# Shaping a minibinder for methionine–tRNA ligase

Our target is methionine–tRNA ligase from Candidatus Lokiarchaeota, the enzyme that attaches methionine to its tRNA. The sequence here may cover just one domain.

The target: MNIIMSSFKDFKNLDIRLAKVLECKSNPDSKSLIELKTDIGDNQTRTIVAAIKEWYSAEDLIGEYVLVAFNLPLNSIKSEGTLLAIDAEHSAVLLKPDKKYYDKIKPGMKLA

The site combines strands, whose exposed backbone offers hydrogen bonds, with loops carrying polar, acidic and hydrophobic side chains.

Our starting binder, 86 residues long: NPNYGRVIPIAQVDEDELRRMREELKRRVRESRNPRFGGLIGRADELLREARREMRRARSVGERTEILDKYAGIYLRDRRLVDENN

Here is the predicted structure of the unmutated complex.
């Protein structure tokens, strides 16, 4: 297996941030889309649309941190960023910071 | 499944949204009354048929995301073409 090397610059080129879910609503015209209103710090919010309704509810998400990429191409008129998750084949599994340390983090912190 | 266990960007559209994008493209083509774009009516239907065929074979969330992104991107590109040239 050949390992393709990357650089620290490449790692930092992604704009991935912690976003705290403030509100969560279903799109009534969609079986799988959820709209998240997220706090990204500095009194700014972003709407994130993601096809995760099959596995996540508002109870699962409101008040939680999720990981959002802000510099990937968008193929939605409504979404202002892209939710990241693990492909678990038949479900998506969200990435979240360690709840033990929620008092040490804040919305908008960048991962890279 | 080559994507199993990998972090992926989750789809921002689903099949319901692709169907709406198809109808939106058709409406804009018809409203343009530009015969240059008449072929896009049939293409809009063909794209959804292709997307659904690929979706039937998809085995994972990651594969579904890639398919949905691909076809949503095409619909938005074609929509921009109609808007900018009408």
């Amino acid at each position: 297996m050949n390992i393709i090397m990357s650089s620290f610059k490449d790692f930092k080129n992604l704009d991935i941030r912690l976003a705290k879910v403030l509100e969560c609503k279903s799109n009534p015209d969609s079986k799988s889309l959820i709209e998240l209103k997220t706090d990204i710090g500095d009194n700014q919010t972003r709407t994130i649309v993601a096809a995760i309704k099959e596995w996540y509810s508002a109870e699962d998400l409101i008040g939680e941190y999720v990981l959002v990429a802000f510099n990937l191409p968008l193929n939605s008129i409504k979404s202002e960023g892209t939710l990241l998750a693990i492909d678990a084949e038949h479900s998506a599994v969200l990435l979240k910071p360690d709840k033990k340390y929620y008092d040490k983090i804040k919305p908008g912190m960048k991962l890279a | 499944n080559p994507n199993y266990g990998r972090v992926i960007p989750i789809a921002q559209v689903d099949e319901d949204e692709l169907r709406r994008m198809r109808e939106e493209l058709k409406r804009r083509v018809r409203e343009s009354r530009n015969p240059r774009f008449g072929g896009l009516i049939g293409r809009a239907d063909e794209l959804l048929r292709e997307a659904r065929r690929e979706m039937r074979r998809a085995r994972s969330v990651g594969e579904r995301t890639e398919i949905l992104d691909k076809y949503a991107g095409i619909y938005l590109r074609d929509r921009r073409l109609v808007d900018e040239n009408n």

Binder residues 5 to 10 run alongside target L83 to D87, pairing backbone to backbone. The following loop and first helix reach target D29 to L33, while the binder's third helix meets target W55, N75 and E89.

All the complexes we will discuss are models, and every binding outcome is predicted from them rather than measured. Each variant is built on, and compared with, the best design so far, which we call the baseline.

## 1. D16S

We begin in the binder's first helix, where D16 rests against target S30 and hydrogen-bonds to the backbone of K31. With serine there, computed binding is essentially unchanged, and we keep the starting design. S16 bonds to the backbone of target D29, while binder D14 and R20 lose bonds to the target backbone, so the changes may roughly cancel.

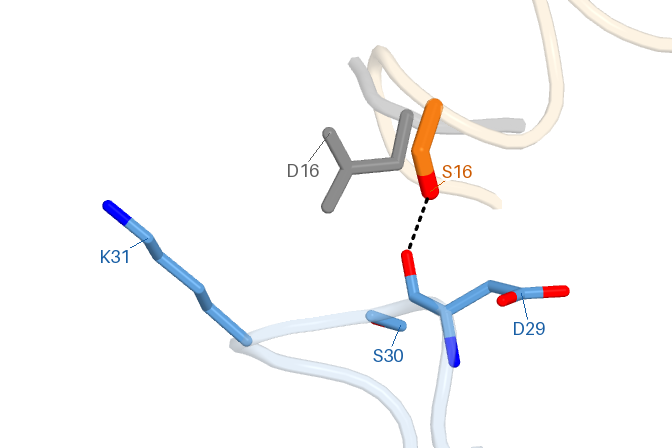
D16S beside target D29, S30 and K31, with the old side chain gray, the new one orange and target residues blue. These views use one predicted model apiece and draw its polar contacts as dashes; a bond that most other predictions lack is treated as absent in the text.

## 2. D16W

Now the same aspartate, next to target S30 and K31, becomes tryptophan. This variant outperforms the start in silico and becomes the baseline. W16 lies against target N27, D29 and S30. Its broad ring probably covers enough of this loop to make up for the hydrogen bonds lost at binder positions 14, 16 and 20.

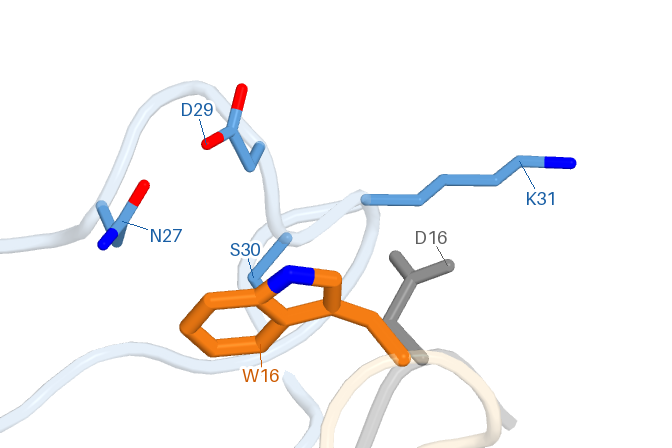
D16W with target N27, D29, S30 and K31.

## 3. R6A and A72P

R6, in the binder's strand, pairs with the backbone of target D87, and A72, in its third helix, touches target N75. Computed binding drops sharply when both are mutated. A6 keeps the pairing, while P72 shifts to target S76. Proline disrupts helical hydrogen bonding, making it the likelier culprit, though the mutations are not tested separately.

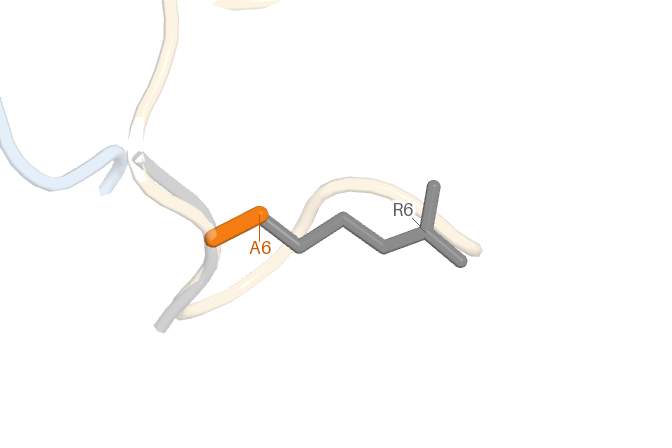
R6A, with no target residue close enough to draw.

## 4. V61N and L76Y

Both mutations fall in the binder's third helix. V61 nestles against target W55 and S91 and bonds to the E89 backbone; binder L76 touches target N75. The variant underperforms badly in silico. N61 finds hydrogen bonds to target D87 and S91, and Y76 to target I77, but the E89 bond disappears. New polar contacts may be poor compensation for losing a hydrophobic group beside the target's tryptophan.

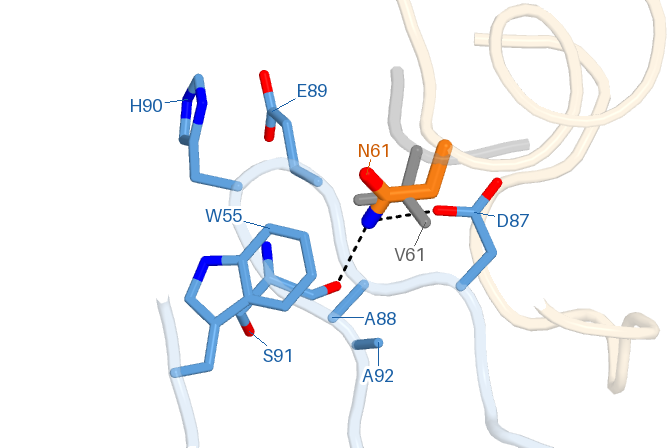
V61N among target W55, D87, E89 and S91.

## 5. A11Y and L76F

Here aromatic rings replace binder A11, a loop residue bonded to the backbone of target A51, and L76, which touches target N75. Computed binding goes far down, and the binder has no reliable placement. Tyrosine may crowd the close backbone approach at position 11, although F76 could also contribute.

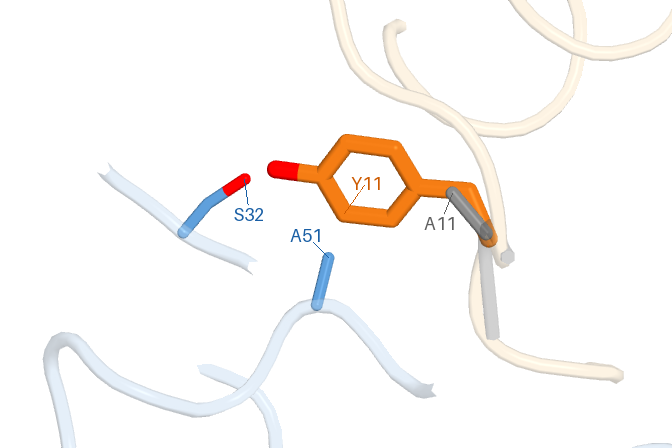
A11Y near target S32 and A51.

## 6. Q12V and A72V

In the binder's loop, Q12 bonds to the backbone of target N75 and touches S76 and S79. Binder A72 also meets target N75. With valine at both positions, the design underperforms by a wide margin in silico. Both valines still touch this target loop, but V12 has no side-chain amide for hydrogen bonding, a plausible cost in such polar surroundings.

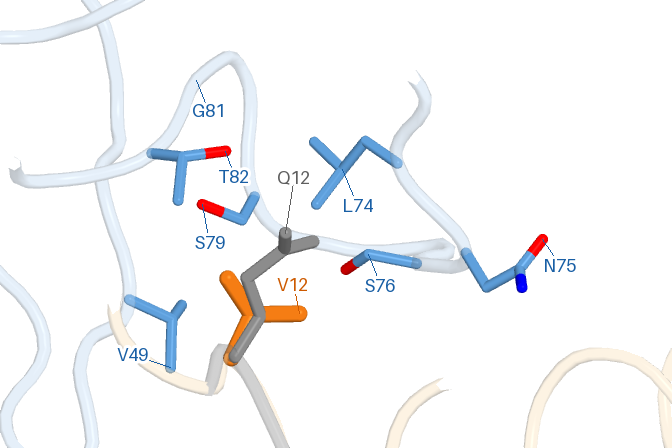
Q12V with target L74, N75, S76 and S79.

## 7. P9S and V13I

P9 ends the binder's strand against target L72, and V13, in the following loop, touches target S76. The mutations send computed binding steeply down, leaving no dependable pose. Serine may loosen a backbone that proline holds in shape, or isoleucine may be too bulky.

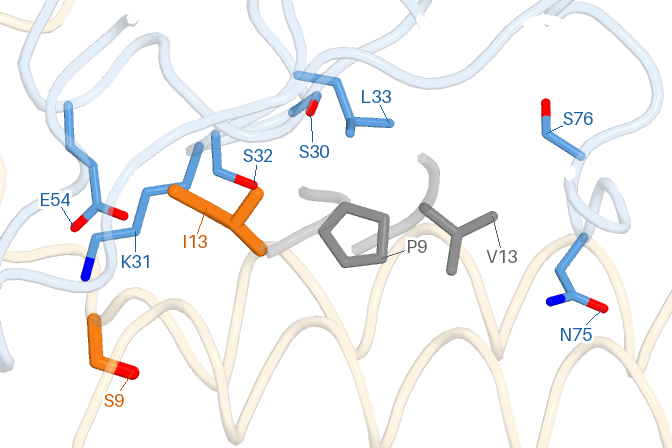
P9S and V13I laid onto the baseline pose, with target residues including S32, N75 and S76.

## 8. R6M and D14L

Binder R6 pairs with target D87, while D14, in the binder's loop, hydrogen-bonds to target S30 and S32 and touches L33. In silico, the variant greatly underperforms. It adopts a different pose, with M6 making no lasting contact and L14 only grazing target A51. Leucine cannot accept hydrogen bonds from the serines, which may remove an anchor.

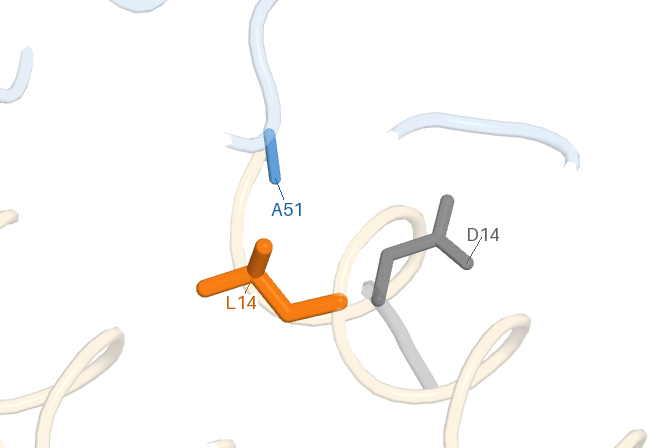
D14L near target A51, with the old binder laid onto the new pose.

## 9. W16N and G62N

Binder W16 covers target N27, D29 and S30, and G62, early in the third helix, bonds through its backbone to target D87. With both changed to asparagine, computed binding goes up, giving us a new baseline. N16 bonds to the backbone of target D29, while N62 only brushes D87.

Elsewhere, binder R64 gains a salt bridge to target E54, binder M21 meets target I77, and binder N1 bonds to target D87. The benefit may come from these wider adjustments, and we cannot assign it to either mutation.

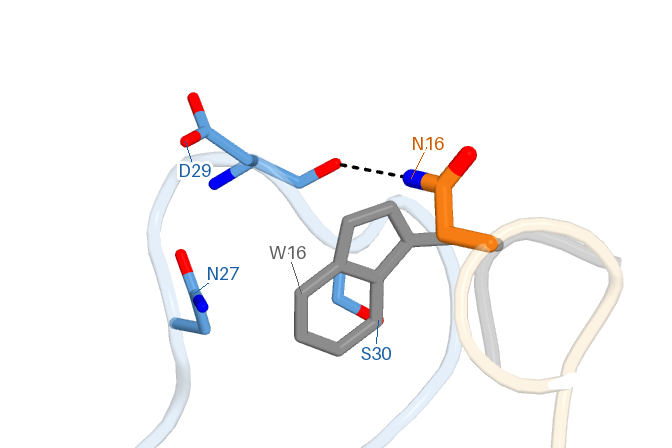
W16N beside target N27, D29 and S30.

## 10. I8A

In the binder's strand, I8 pairs with the backbone of target A85 and leans on D87. Trimmed to alanine, it underperforms in silico. The pairing survives, but the D87 packing goes, as does binder R64's salt bridge. The larger side chain probably helps seat the strand.

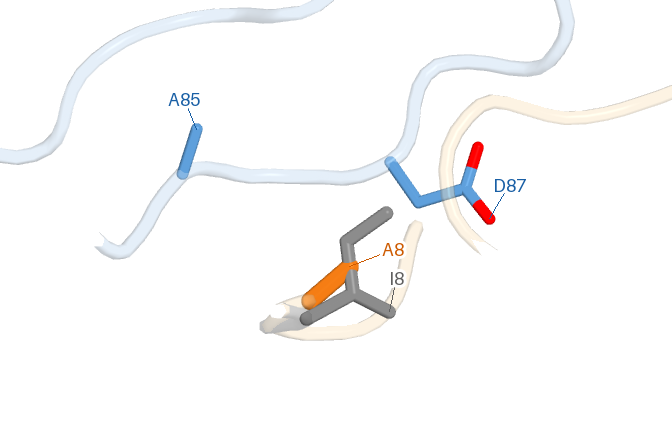
I8A with target A85 and D87.

## 11. P9A and D14E

Binder P9 now touches target L74, and D14 still engages target S30, S32 and L33. Computed binding falls a long way with this pair, and no pose is convincing. Glutamate keeps the charge but may overshoot the serines; losing proline's rigidity is another possible cause.

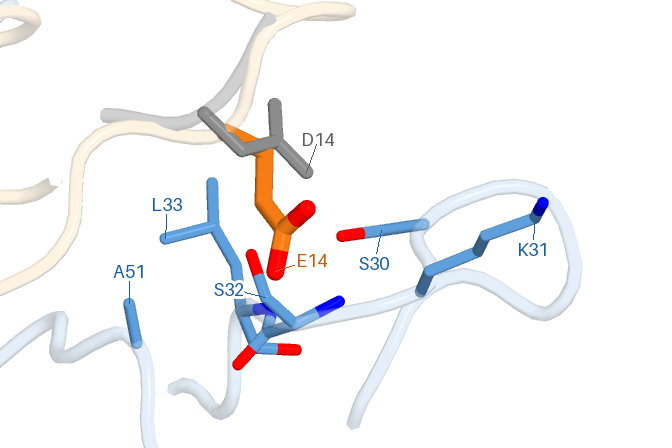
D14E laid onto the baseline pose, near target S30, S32 and L33.

## 12. N1S

At the binder's very tip, N1 hydrogen-bonds to target D87. The serine variant underperforms heavily in silico. S1 touches target E89 instead, and binder V7 and M21 lose their respective contacts with target L84 and I77. The terminal bond may help position the binder, but the contacts do not fully explain so large an effect.

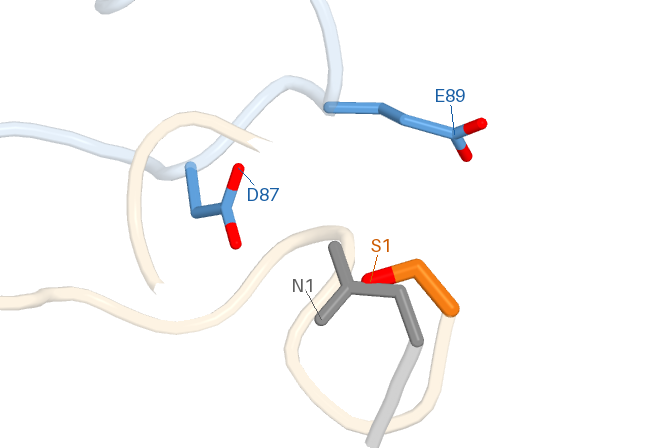
N1S with target D87 and E89.

## 13. Y4L and N16W

Y4, just before the binder's strand, lies against target A88 and E89, while binder N16 bonds to the backbone of target D29. This variant outperforms the baseline in silico, and both mutations carry forward. L4 keeps the A88 contact, W16 spreads over target N27, D29, S30 and L33, and binder D14 regains its bond to the backbone of target S32. Variant 2 suggests that tryptophan contributes, but leucine's share is unknown.

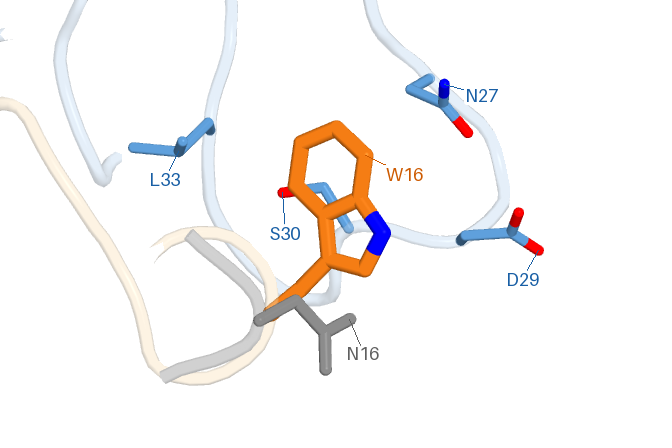
N16W beside target N27, D29, S30 and L33.

## 14. G5A and Q12G

Binder G5 pairs with target D87. Q12 now sits among target L74, S76 and S79, hydrogen-bonding to S76, T82 and the G81 backbone. After the mutations, computed binding is far lower. A5 loses the strand pairing and scarcely reaches target I86, while G12 offers only a backbone bond to target S76. Either crowding at position 5 or the missing glutamine could be responsible.

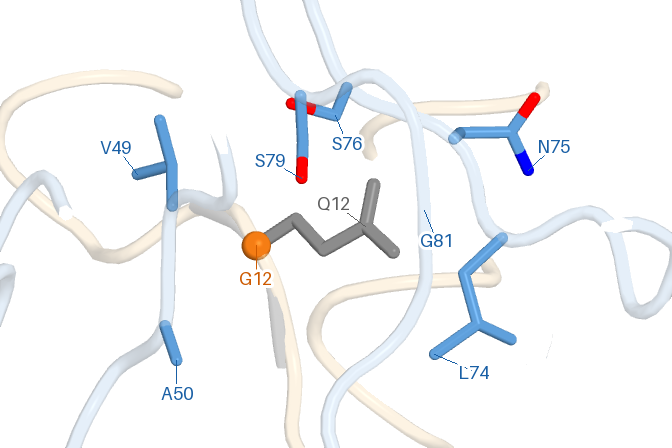
Q12G among target L74, S76, S79 and G81.

## 15. I10A and D14Q

In the binder's loop, I10 fits against target A50, A51 and A85 and pairs with the L83 backbone. D14 holds target S30 and S32. The variant severely underperforms in silico and cannot be placed with confidence. Alanine probably leaves a hydrophobic patch underfilled, while glutamine changes both charge and reach at the serines.

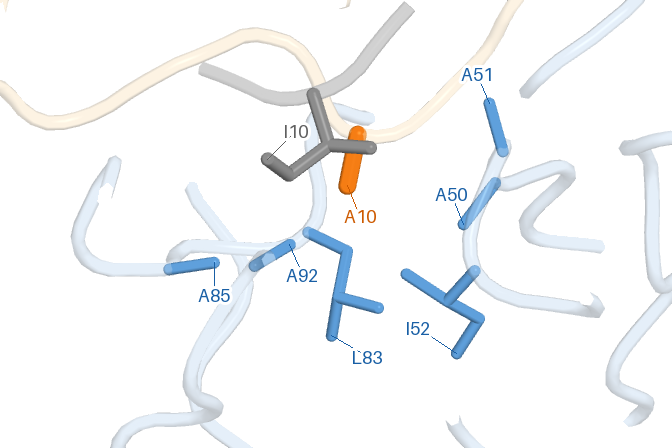
I10A with target A50, A51, L83 and A85.

## 16. L4I and I10P

Binder L4 touches target A88, and I10 covers the target's alanine patch while bonding to L83. Computed binding plunges with these substitutions, and the pose is uncertain. Proline lacks a backbone NH and could upset the pairing with L83, though we cannot rule out an effect of I4.

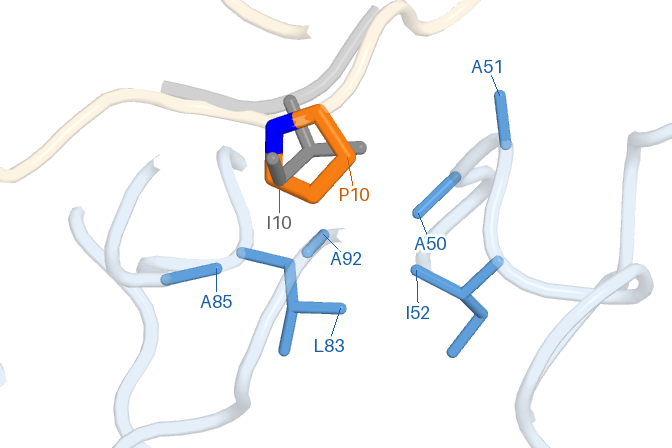
I10P near target A50, A51, L83 and A85.

## 17. S60R

Just before the binder's third helix, S60 touches target E89. With arginine here, the design strongly underperforms in silico. Yet R60 keeps that contact and adds a salt bridge to target D87. Binder W16 loses target L33, but the contacts offer no clear explanation. Matching charges alone does not guarantee a predicted gain.

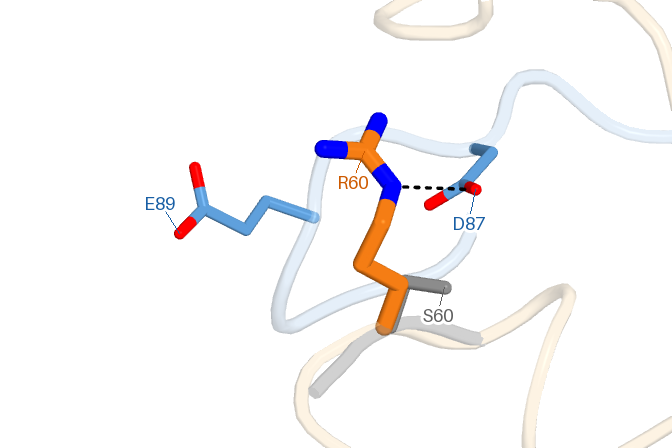
S60R beside target D87 and E89.

## 18. I10L and D14N

Binder I10, on target A50, A51 and A85, becomes its isomer, and D14, bonded to target S30 and S32, becomes its amide. Computed binding goes down dramatically, with no trustworthy pose. Since size hardly changes, the branching at position 10, the charge at 14, or both appear to matter.

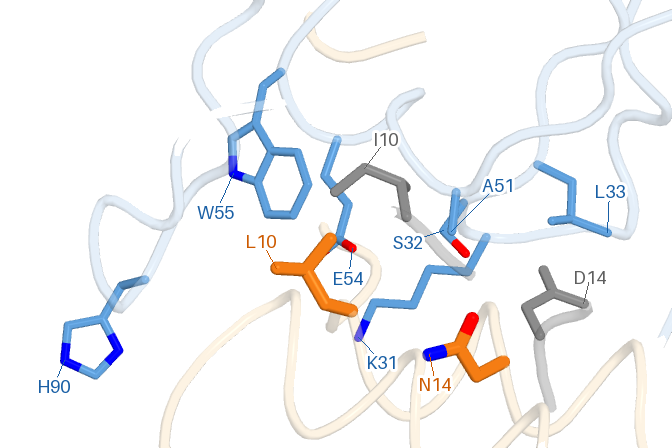
I10L and D14N laid onto the baseline pose, with target residues including S32, L33 and A51.

## 19. P9S and A11L

Binder P9 now only skims target L72, L74 and T82 to L84, while A11 pairs with the backbone of target A51. The variant underperforms by a large margin in silico, and its placement is unresolved. As before, a looser backbone at position 9 or excess bulk at 11 could be the reason.

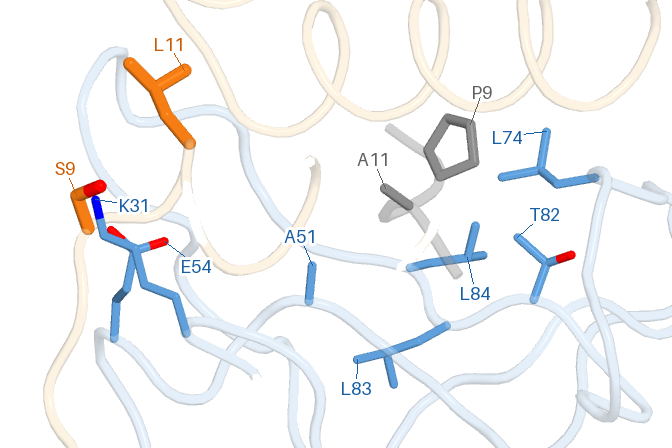
P9S and A11L laid onto the baseline pose, with target A51, L74 and T82 to L84.

## What the predictions favor

The best design overall is variant 13, which far outperforms the start in silico and differs from it by Y4L, D16W and G62N.

Its sequence: NPNLGRVIPIAQVDEWELRRMREELKRRVRESRNPRFGGLIGRADELLREARREMRRARSVNERTEILDKYAGIYLRDRRLVDENN

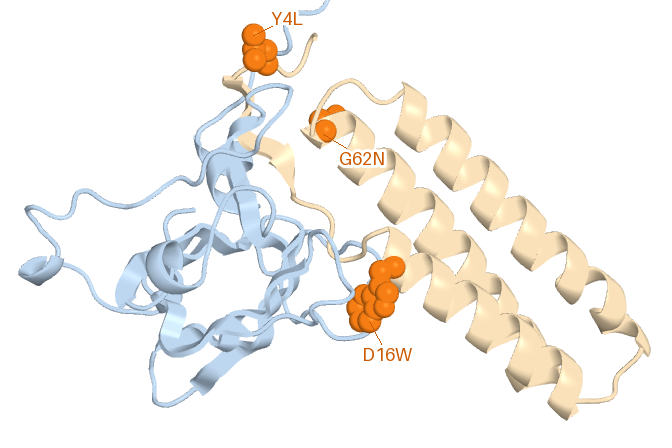
The final complex, with the target pale blue, the binder pale orange and side chains that differ from the start as orange spheres.

So what does this target want? The predictions favor an extended binder segment whose backbone pairs with target D87, A85, L83 and A51. Along it, isoleucine does better than alanine at position 8, V7 meets target L84 and L95, and I10 covers the alanine patch. They also favor keeping small G5 and A11, rigid P9, the amide of Q12 for target S76 and T82, and the short carboxylate of D14 for target S30 and S32. The evidence for those positions, and for I10, comes from paired mutations, so each preference is tentative.

Around that segment, the favored design lays a broad tryptophan at position 16 over target N27, D29, S30 and L33. It keeps hydrophobic V61 against target W55 and pairs R64 with target E54. L4 and N62 fit this arrangement, though neither is tested alone.

The models argue against serine at binder position 1 and arginine at 60. More tentatively, they discourage bulk at 11, proline at 10 or 72, a polar residue at 61, and even conservative substitutions at 10 and 14.